Target, a nucleotidyltransferase domain-containing protein from Mesorhizobium sp.: MKSRSLLQAAGVFEMIFACRVAGICSDWYVFGSVARGAQLPSDIDILCIVQKPGDVSAVYRASEVHLLRAPIHLRILSVENEASLNFIKRCSAVPLL

Starting antibody Fv, numbered sequentially along each chain: VH: QVQLQQSGAELVRAGSSVKMSCKASGYTSTASAFNWVKQRPGQGLEWIGYIKTANGYASYNEKFKGKTTLTVDRSSSTAYMQLRSLTSEDAAVYFCARLYVARPGGKPILSISWGQGTTLTVSS VL: DIQMTQTTSSLSASLGDRVTISCRASQDINGILNWYQQKPDGTVKLLIYYADDLQSGVPSRFSGSGSGTDYSLTISNLEHEDIATYFCQQTIQSPKTFGGGTKLEIK

Predicted complex (target, then binder):
Amino acid sequence: MKSRSLLQAAGVFEMIFACRVAGICSDWYVFGSVARGAQLPSDIDILCIVQKPGDVSAVYRASEVHLLRAPIHLRILSVENEASLNFIKRCSAVPLL
Amino acid sequence: QVQLQQSGAELVRAGSSVKMSCKASGYTSTASAFNWVKQRPGQGLEWIGYIKTANGYASYNEKFKGKTTLTVDRSSSTAYMQLRSLTSEDAAVYFCARLYVARPGGKPILSISWGQGTTLTVSS
Amino acid sequence: DIQMTQTTSSLSASLGDRVTISCRASQDINGILNWYQQKPDGTVKLLIYYADDLQSGVPSRFSGSGSGTDYSLTISNLEHEDIATYFCQQTIQSPKTFGGGTKLEIK
Repeated sequence: MKSRSLLQAAGVFEMIFACRVAGICSDWYVFGSVARGAQLPSDIDILCIVQKPGDVSAVYRASEVHLLRAPIHLRILSVENEASLNFIKRCSAVPLL
Repeated sequence: QVQLQQSGAELVRAGSSVKMSCKASGYTSTASAFNWVKQRPGQGLEWIGYIKTANGYASYNEKFKGKTTLTVDRSSSTAYMQLRSLTSEDAAVYFCARLYVARPGGKPILSISWGQGTTLTVSS
Repeated sequence: DIQMTQTTSSLSASLGDRVTISCRASQDINGILNWYQQKPDGTVKLLIYYADDLQSGVPSRFSGSGSGTDYSLTISNLEHEDIATYFCQQTIQSPKTFGGGTKLEIK
């Protein structure tokens, strides 16, 4: 029983792929209720970690079309932000690719 | 290029509800979201929430969750905001602002259009 | 919540001047900030998307800059039509908060 088909239907992997085609070095995770196995979530919580702080806006630009089409809540942090916040561990975020 | 037309001014009694609308005309992509913003005199702008046109997913400022309901009619590109249990604190101008993808020359560009505002007056 | 601060609430300048309006976020917003103009008649329009991306149809005398927590809107060669209140807004996270506004008057 995996959330992968839910993420596929919502276009999450298409969104990730668009960012990779744009040349953005990024790592992707799911968190929130979907990461905990919810089958009918009201939204899908996605985390993106970028290597360069300047890439945060680039991810939003590449992903906004996908965000407008699906109930996706996207949080983007730089590696430096994540090191300070420890968001992955605190939110039990699960890697996607 | 996208025009937003909001419904007319409202004068309503305290304790009642009101439903106001925001209609997008021109290019009607479903890749859009309607944001709602409250402006009281002297208090600046408050973000209320948004609703996505494609699927009706809404997200609210916690401050407004008990007060507001956002809906959208996808076929007419019209968003609605209902305010309930009106008090004098709800008297304000309410704006909608639509985030959308424009494609001048085929390249996607993100833009925001604002409606003209709907003035709500609450009577006792 | 991310607090957005525009420390200058009112500003007076002459035609042809260059002015800079500041906006500070309570935490790093990574350039995910918009600027809006509200005319005296109440109408609002987008000027700048994502800190520095000038919107189509907005005069090139408007520009945006900044990073991290500190952002600014610069208006060069002020004209009468620039009489307005200017708001910043962060959209990196909910609630998507606005600055308090800066009212520009031209003497």

Nothing here was measured experimentally; all structures and binding effects were computational predictions.

## Candidate 1

When VH Y57S + VL N30F was introduced, the predicted complex was about as tight as before. VH S57 kept tyrosine's hydrogen bond to target D43 and its packing on P71, losing only the packing on D43. VL F30 lay against target V56, as asparagine had. The starting design was retained.

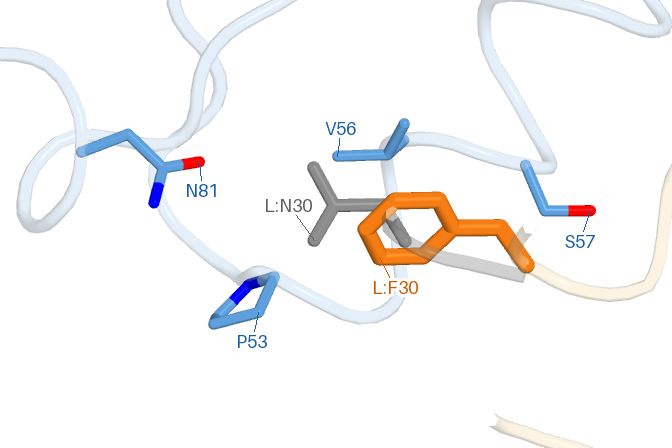
VL N30F near target P53, V56, S57 and N81, with the old side chain gray, the new one orange and target residues blue. These views use one predicted model apiece and draw its polar contacts as dashes; some don't hold up in repeat predictions, and the text doesn't count them.

## Candidate 2

The interface with VH S32F + K52D was predicted to be far worse, and no reliable pose emerged. VH S32 had only grazed target L68, but VH K52 had hydrogen-bonded to the target backbone at L67, A70 and I72. Lysine can donate to backbone carbonyls, whereas a short, negative aspartate cannot, which plausibly explained the loss.

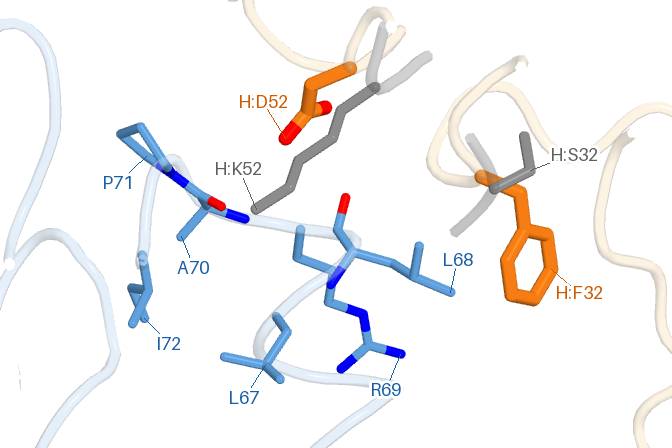
VH K52D and S32F, laid onto the earlier pose, near target L67 through I72.

## Candidate 3

With VH L99Q + VL Q93D, predicted binding went up. In CDR-H3, a leucine that scarcely reached target E64 and L68 became a glutamine hydrogen-bonded to E64. That polar match may have outweighed two losses: the VL Q93 bond to target R75 and VH K52 packing on L68. This became the best design so far.

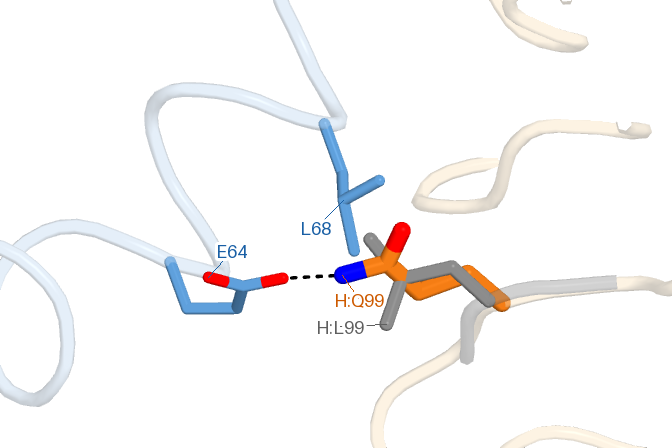
VH L99Q beside target E64 and L68.

## Candidate 4

Next came VH A54L + VL I92Y, which improved predicted binding. VH L54 rested on target R69, as alanine had. In CDR-L3, I92 had merely brushed target Y60, while the longer tyrosine packed on V56 and hydrogen-bonded to the I76 backbone, a likely source of the gain. VL D28 and N30 also acquired bonds to target N81. Both substitutions were carried forward.

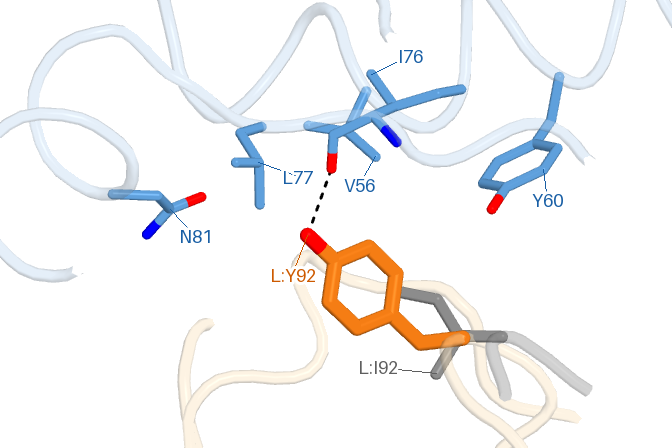
VL I92Y among target V56, Y60, I76 and N81.

## Candidate 5

VL D53Y + Y92W was evaluated, and the predicted verdict was a large loss. Removing the CDR-L2 aspartate ended its salt bridge with target R61. VL W92 packed on target V56 and Y60 but lacked tyrosine's bond to the I76 backbone, and the bonds to N81 disappeared too. Either substitution could have been responsible.

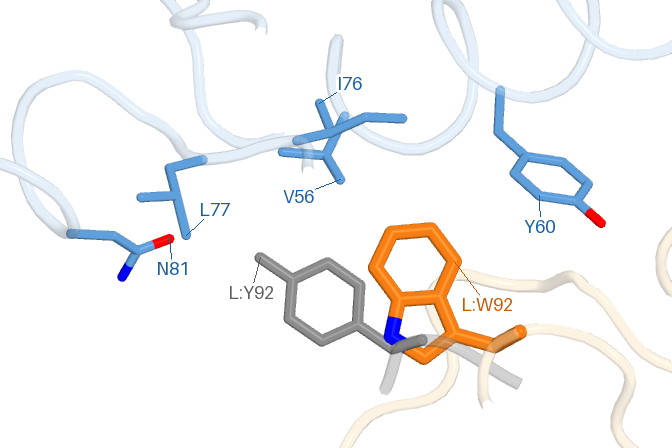
VL Y92W among target V56, Y60, I76 and N81.

## Candidate 6

The bottom line on VL Y50K + D53R was much poorer predicted binding, without a dependable pose. VL Y50 had covered target S57, Y60 and R61 and hydrogen-bonded to E64, while VL D53 had paired with R61. Two positive side chains probably suited the neighborhood of that arginine badly.

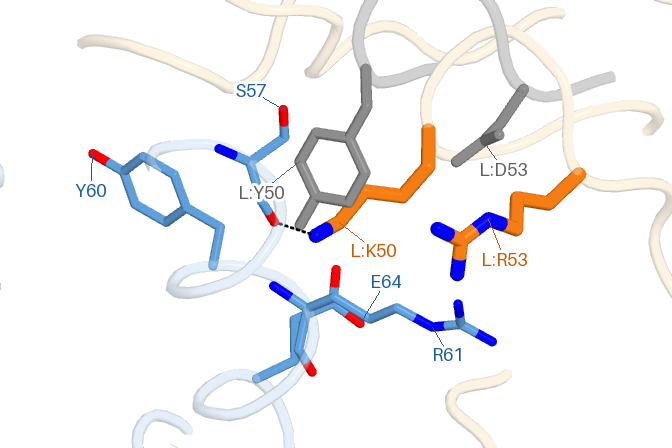
VL Y50K and D53R facing target S57, Y60, R61 and E64.

## Candidate 7

When VL Y50E + D53L was introduced, the complex was predicted to be far weaker and could not be placed with confidence. Moving the negative charge to VL position 50 apparently could not replace the aromatic ring and the original salt bridge to target R61.

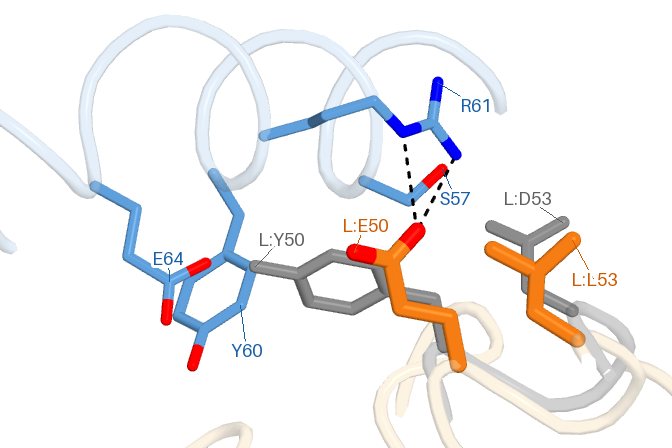
VL Y50E and D53L facing target S57, Y60, R61 and E64.

## Candidate 8

The modelled interface for VH Y57V + I112F was worse than that of the best design so far. Valine gave up tyrosine's hydrogen bond and packing at target D43 and only skimmed S42 and P71. VH position 112 had no stable target contact with either side chain, though an indirect effect remained possible.

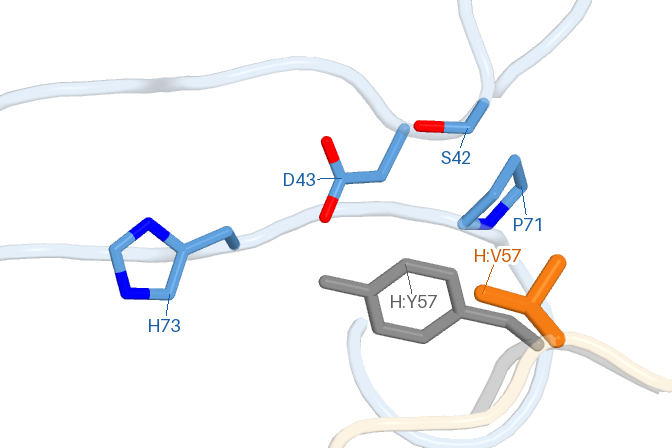
VH Y57V near target S42, D43 and P71.

## Candidate 9

With VH T30D + S32A + VL N30Y + T91R, predicted binding rose. VL Y30 traded asparagine's bond to target N81 for packing on P53 as well as V56, a nonpolar patch suited to a ring. VL Y92 gained packing and a backbone hydrogen bond with target Y60. The other three substituted positions made little or no target contact, and no single substitution could be credited. All four entered the best design so far.

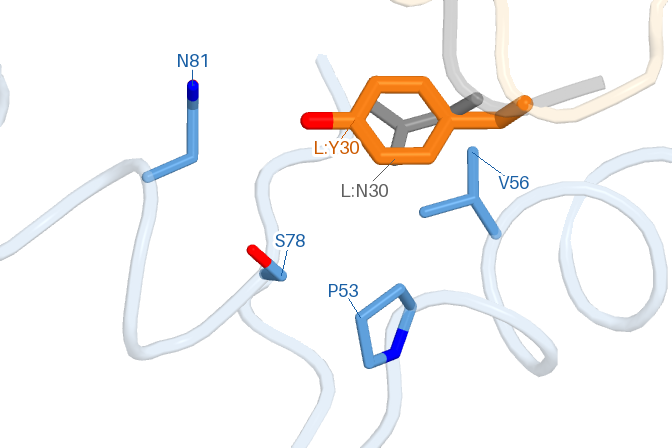
VL N30Y near target P53, V56 and N81.

## Candidate 10

The next candidate, VH D30N + A32G + VL Y50F + Y92H, greatly worsened predicted binding and gave no trustworthy pose. The VH positions had contributed little contact. VL F50 lacked the hydroxyl for bonding to target E64, and VL H92 was probably too short to reach the I76 backbone.

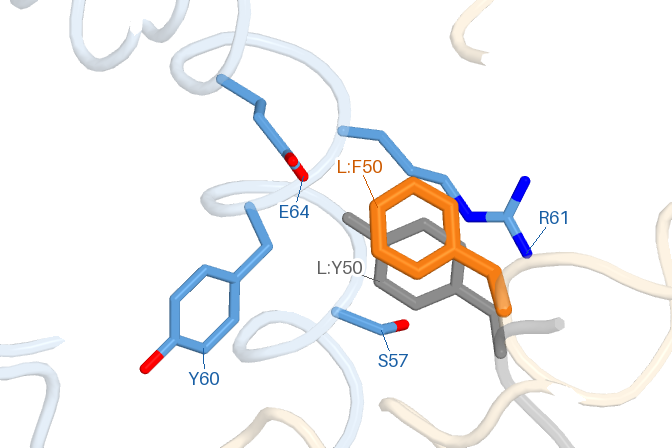
VL Y50F beside target Y60, R61 and E64.

## Candidate 11

VH Y57V + P108L received a roughly neutral predicted verdict. Valine again lost target D43, although it packed on P71. VH L108 reached target R61 and E64, where proline had made no lasting contact, and VH R103 engaged the R61 backbone and V65. These additions may have offset the loss, but the candidate was not adopted.

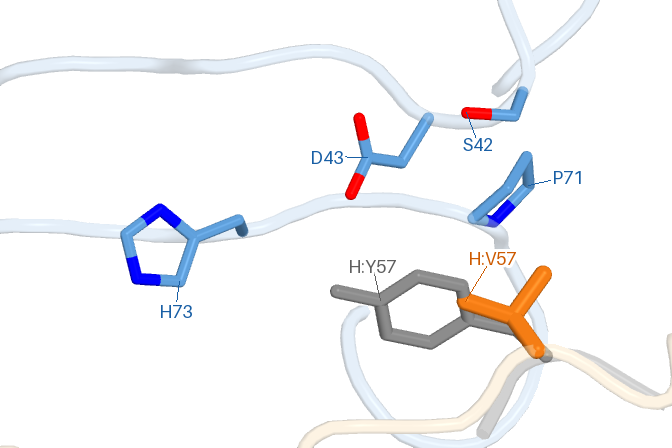
VH Y57V near target S42, D43 and P71.

## Candidate 12

For VH Y100F + L110I + VL Y30W + I32Y, the upshot was far poorer predicted binding, with no credible pose. Both VH residues had been marginal contacts, whereas VL Y30 had packed on target P53 and V56, and VL I32 on S57 and Y60. Enlarging both CDR-L1 residues may have crowded this helix.

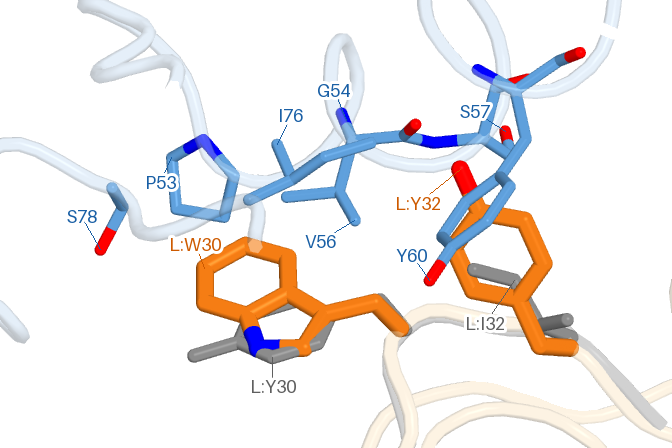
VL Y30W and I32Y, laid onto the earlier pose, near target P53, V56, S57 and Y60.

## Candidate 13

When VH R103F + L110V was introduced, the predicted complex was essentially no different. VH V110 packed on target E64, V65 and L68 and made a backbone hydrogen bond to E64, which leucine had hardly reached. Meanwhile VH position 103 lost its faint contact with target V65, and VH V101 left E64. The exchange seemed to cancel out and was not kept.

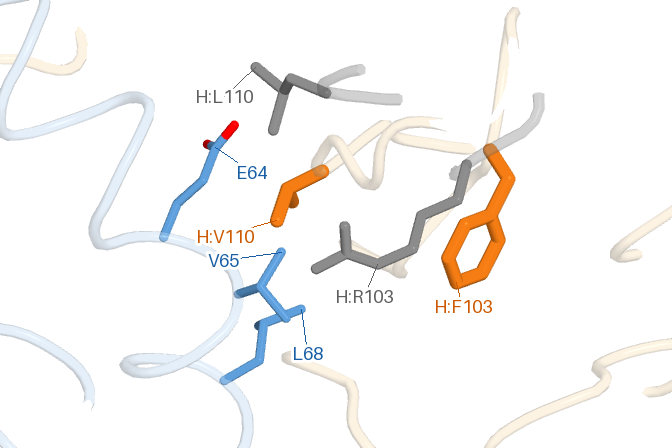
VH L110V and R103F near target E64, V65 and L68.

## Candidate 14

The interface with VL Y50D + Y92W was computed to be far worse. New salt bridges joined VL D50 to target R61 and VL R91 to target E64. However, the tyrosines' hydrogen bonds and their packing on target Y60 were gone, as was the VH K52 bond to target I72. Charge pairing apparently could not compensate.

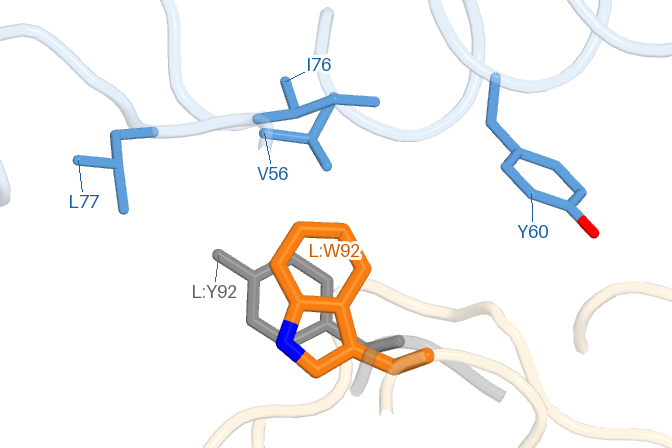
VL Y92W among target V56, Y60 and I76.

## Candidate 15

With VL I32T + Y92H, predicted binding dropped sharply. Threonine kept contact with target Y60 but lost S57. Histidine hydrogen-bonded to target Y60, yet gave up tyrosine's packing on V56 and Y60 and its bond to I76. Smaller, more polar residues probably covered this surface too thinly.

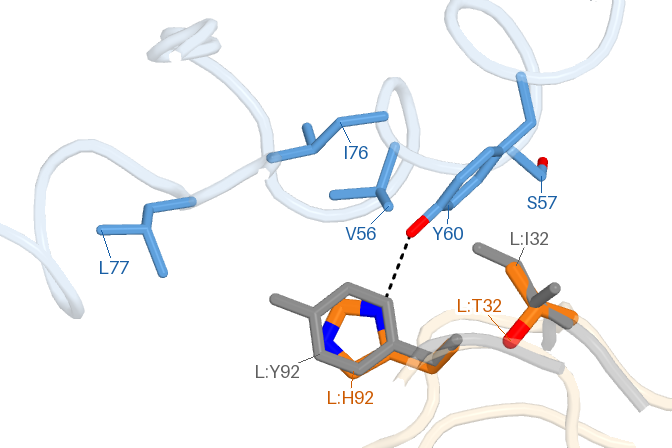
VL Y92H and I32T near target V56, S57, Y60 and I76.

## Candidate 16

Then came VH A33P + L110V, which severely worsened predicted binding and left the pose unresolved. The original residues had only grazed target L68 and E64, respectively, so lost contacts explained little. Since VH L110V had been tolerated in candidate 13, proline distorting CDR-H1 was the likelier cause.

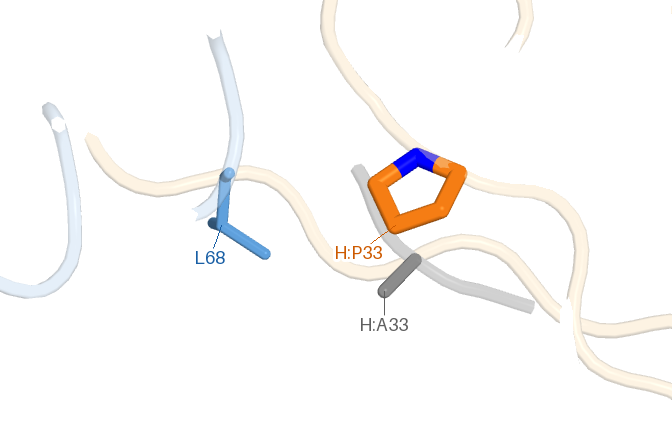
VH A33P near target L68.

## Candidate 17

VL I32L + Y49S was assessed, and its predicted effect was about neutral. Leucine preserved isoleucine's packing on target S57 and Y60, consistent with their similar size and character. The framework tyrosine had made only glancing contact with target R61, and serine made no steady contact. The best design so far stood.

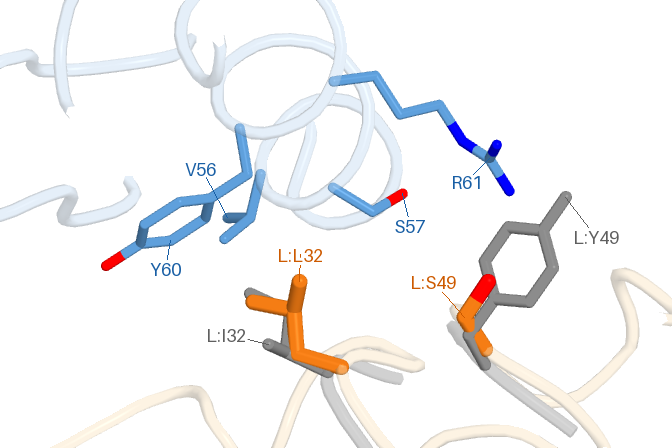
VL I32L and Y49S near target S57, Y60 and R61.

## Candidate 18

The result for VL Y92E + D93P was poorer predicted binding. Glutamate still packed on target Y60 but lost V56 and both hydrogen bonds, which a new salt bridge from VL R91 to target E64 apparently did not repay. VL position 93 had no steady target contact before or after.

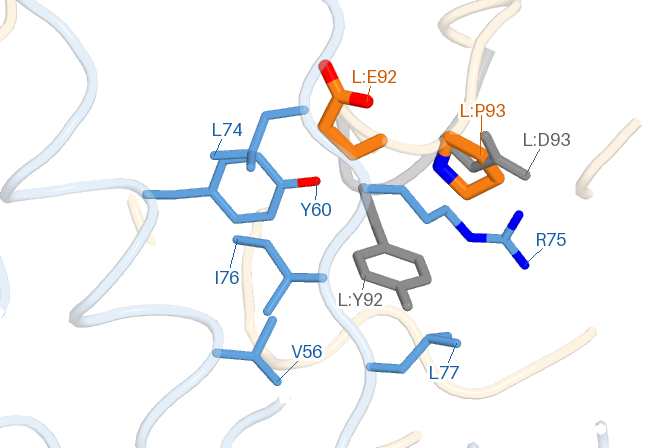
VL Y92E and D93P near target V56, Y60, R75 and I76.

## Final design

Candidate 9 was the best overall, carrying VH T30D + S32A + A54L + L99Q and VL N30Y + T91R + I92Y + Q93D. It was predicted to bind far better than the starting design, with moderate confidence in the modelled interface.

Final sequence: VH: QVQLQQSGAELVRAGSSVKMSCKASGYTSDAAAFNWVKQRPGQGLEWIGYIKTLNGYASYNEKFKGKTTLTVDRSSSTAYMQLRSLTSEDAAVYFCARQYVARPGGKPILSISWGQGTTLTVSS VL: DIQMTQTTSSLSASLGDRVTISCRASQDIYGILNWYQQKPDGTVKLLIYYADDLQSGVPSRFSGSGSGTDYSLTISNLEHEDIATYFCQQRYDSPKTFGGGTKLEIK

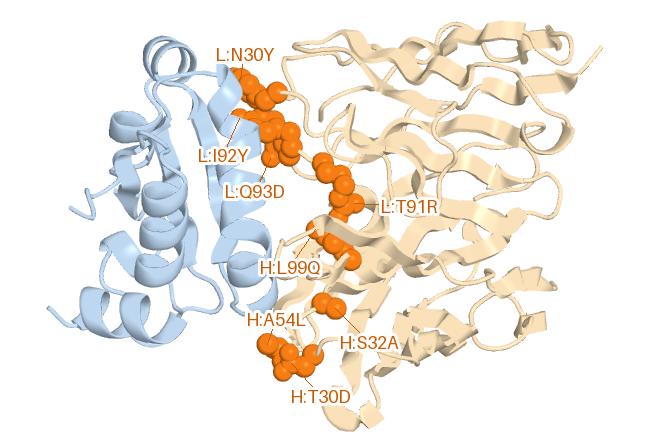
The final complex, with the target pale blue, the binder pale orange and side chains that differ from the start as orange spheres.

## What the target wanted

The predictions favored tyrosines against the target surface from P53 to E64. VL Y50 packed on target Y60 and R61 and bonded to E64, while VL Y92 packed on V56 and Y60 and bonded to the I76 backbone. Every candidate replacing either fared worse, although each carried other substitutions too. Beside them, the favored residues were an aromatic at VL 30, isoleucine or leucine at VL 32, and aspartate at VL 53 to pair with target R61.

On VH, the predictions favored K52 for the target backbone at L67, A70 and I72, and Q99 as a hydrogen-bond donor to target E64. VH L54 rested on target R69. VH Y57 engaged target D43 and P71, but appeared more replaceable than the VL 50 and 92 tyrosines.

The changes to avoid, as inferred from these combined substitutions, were an acid at VH 52, proline at VH 33, positive charges at VL 50 and 53, added bulk at both VL 30 and 32, and trading the two central tyrosines for charged groups or other rings.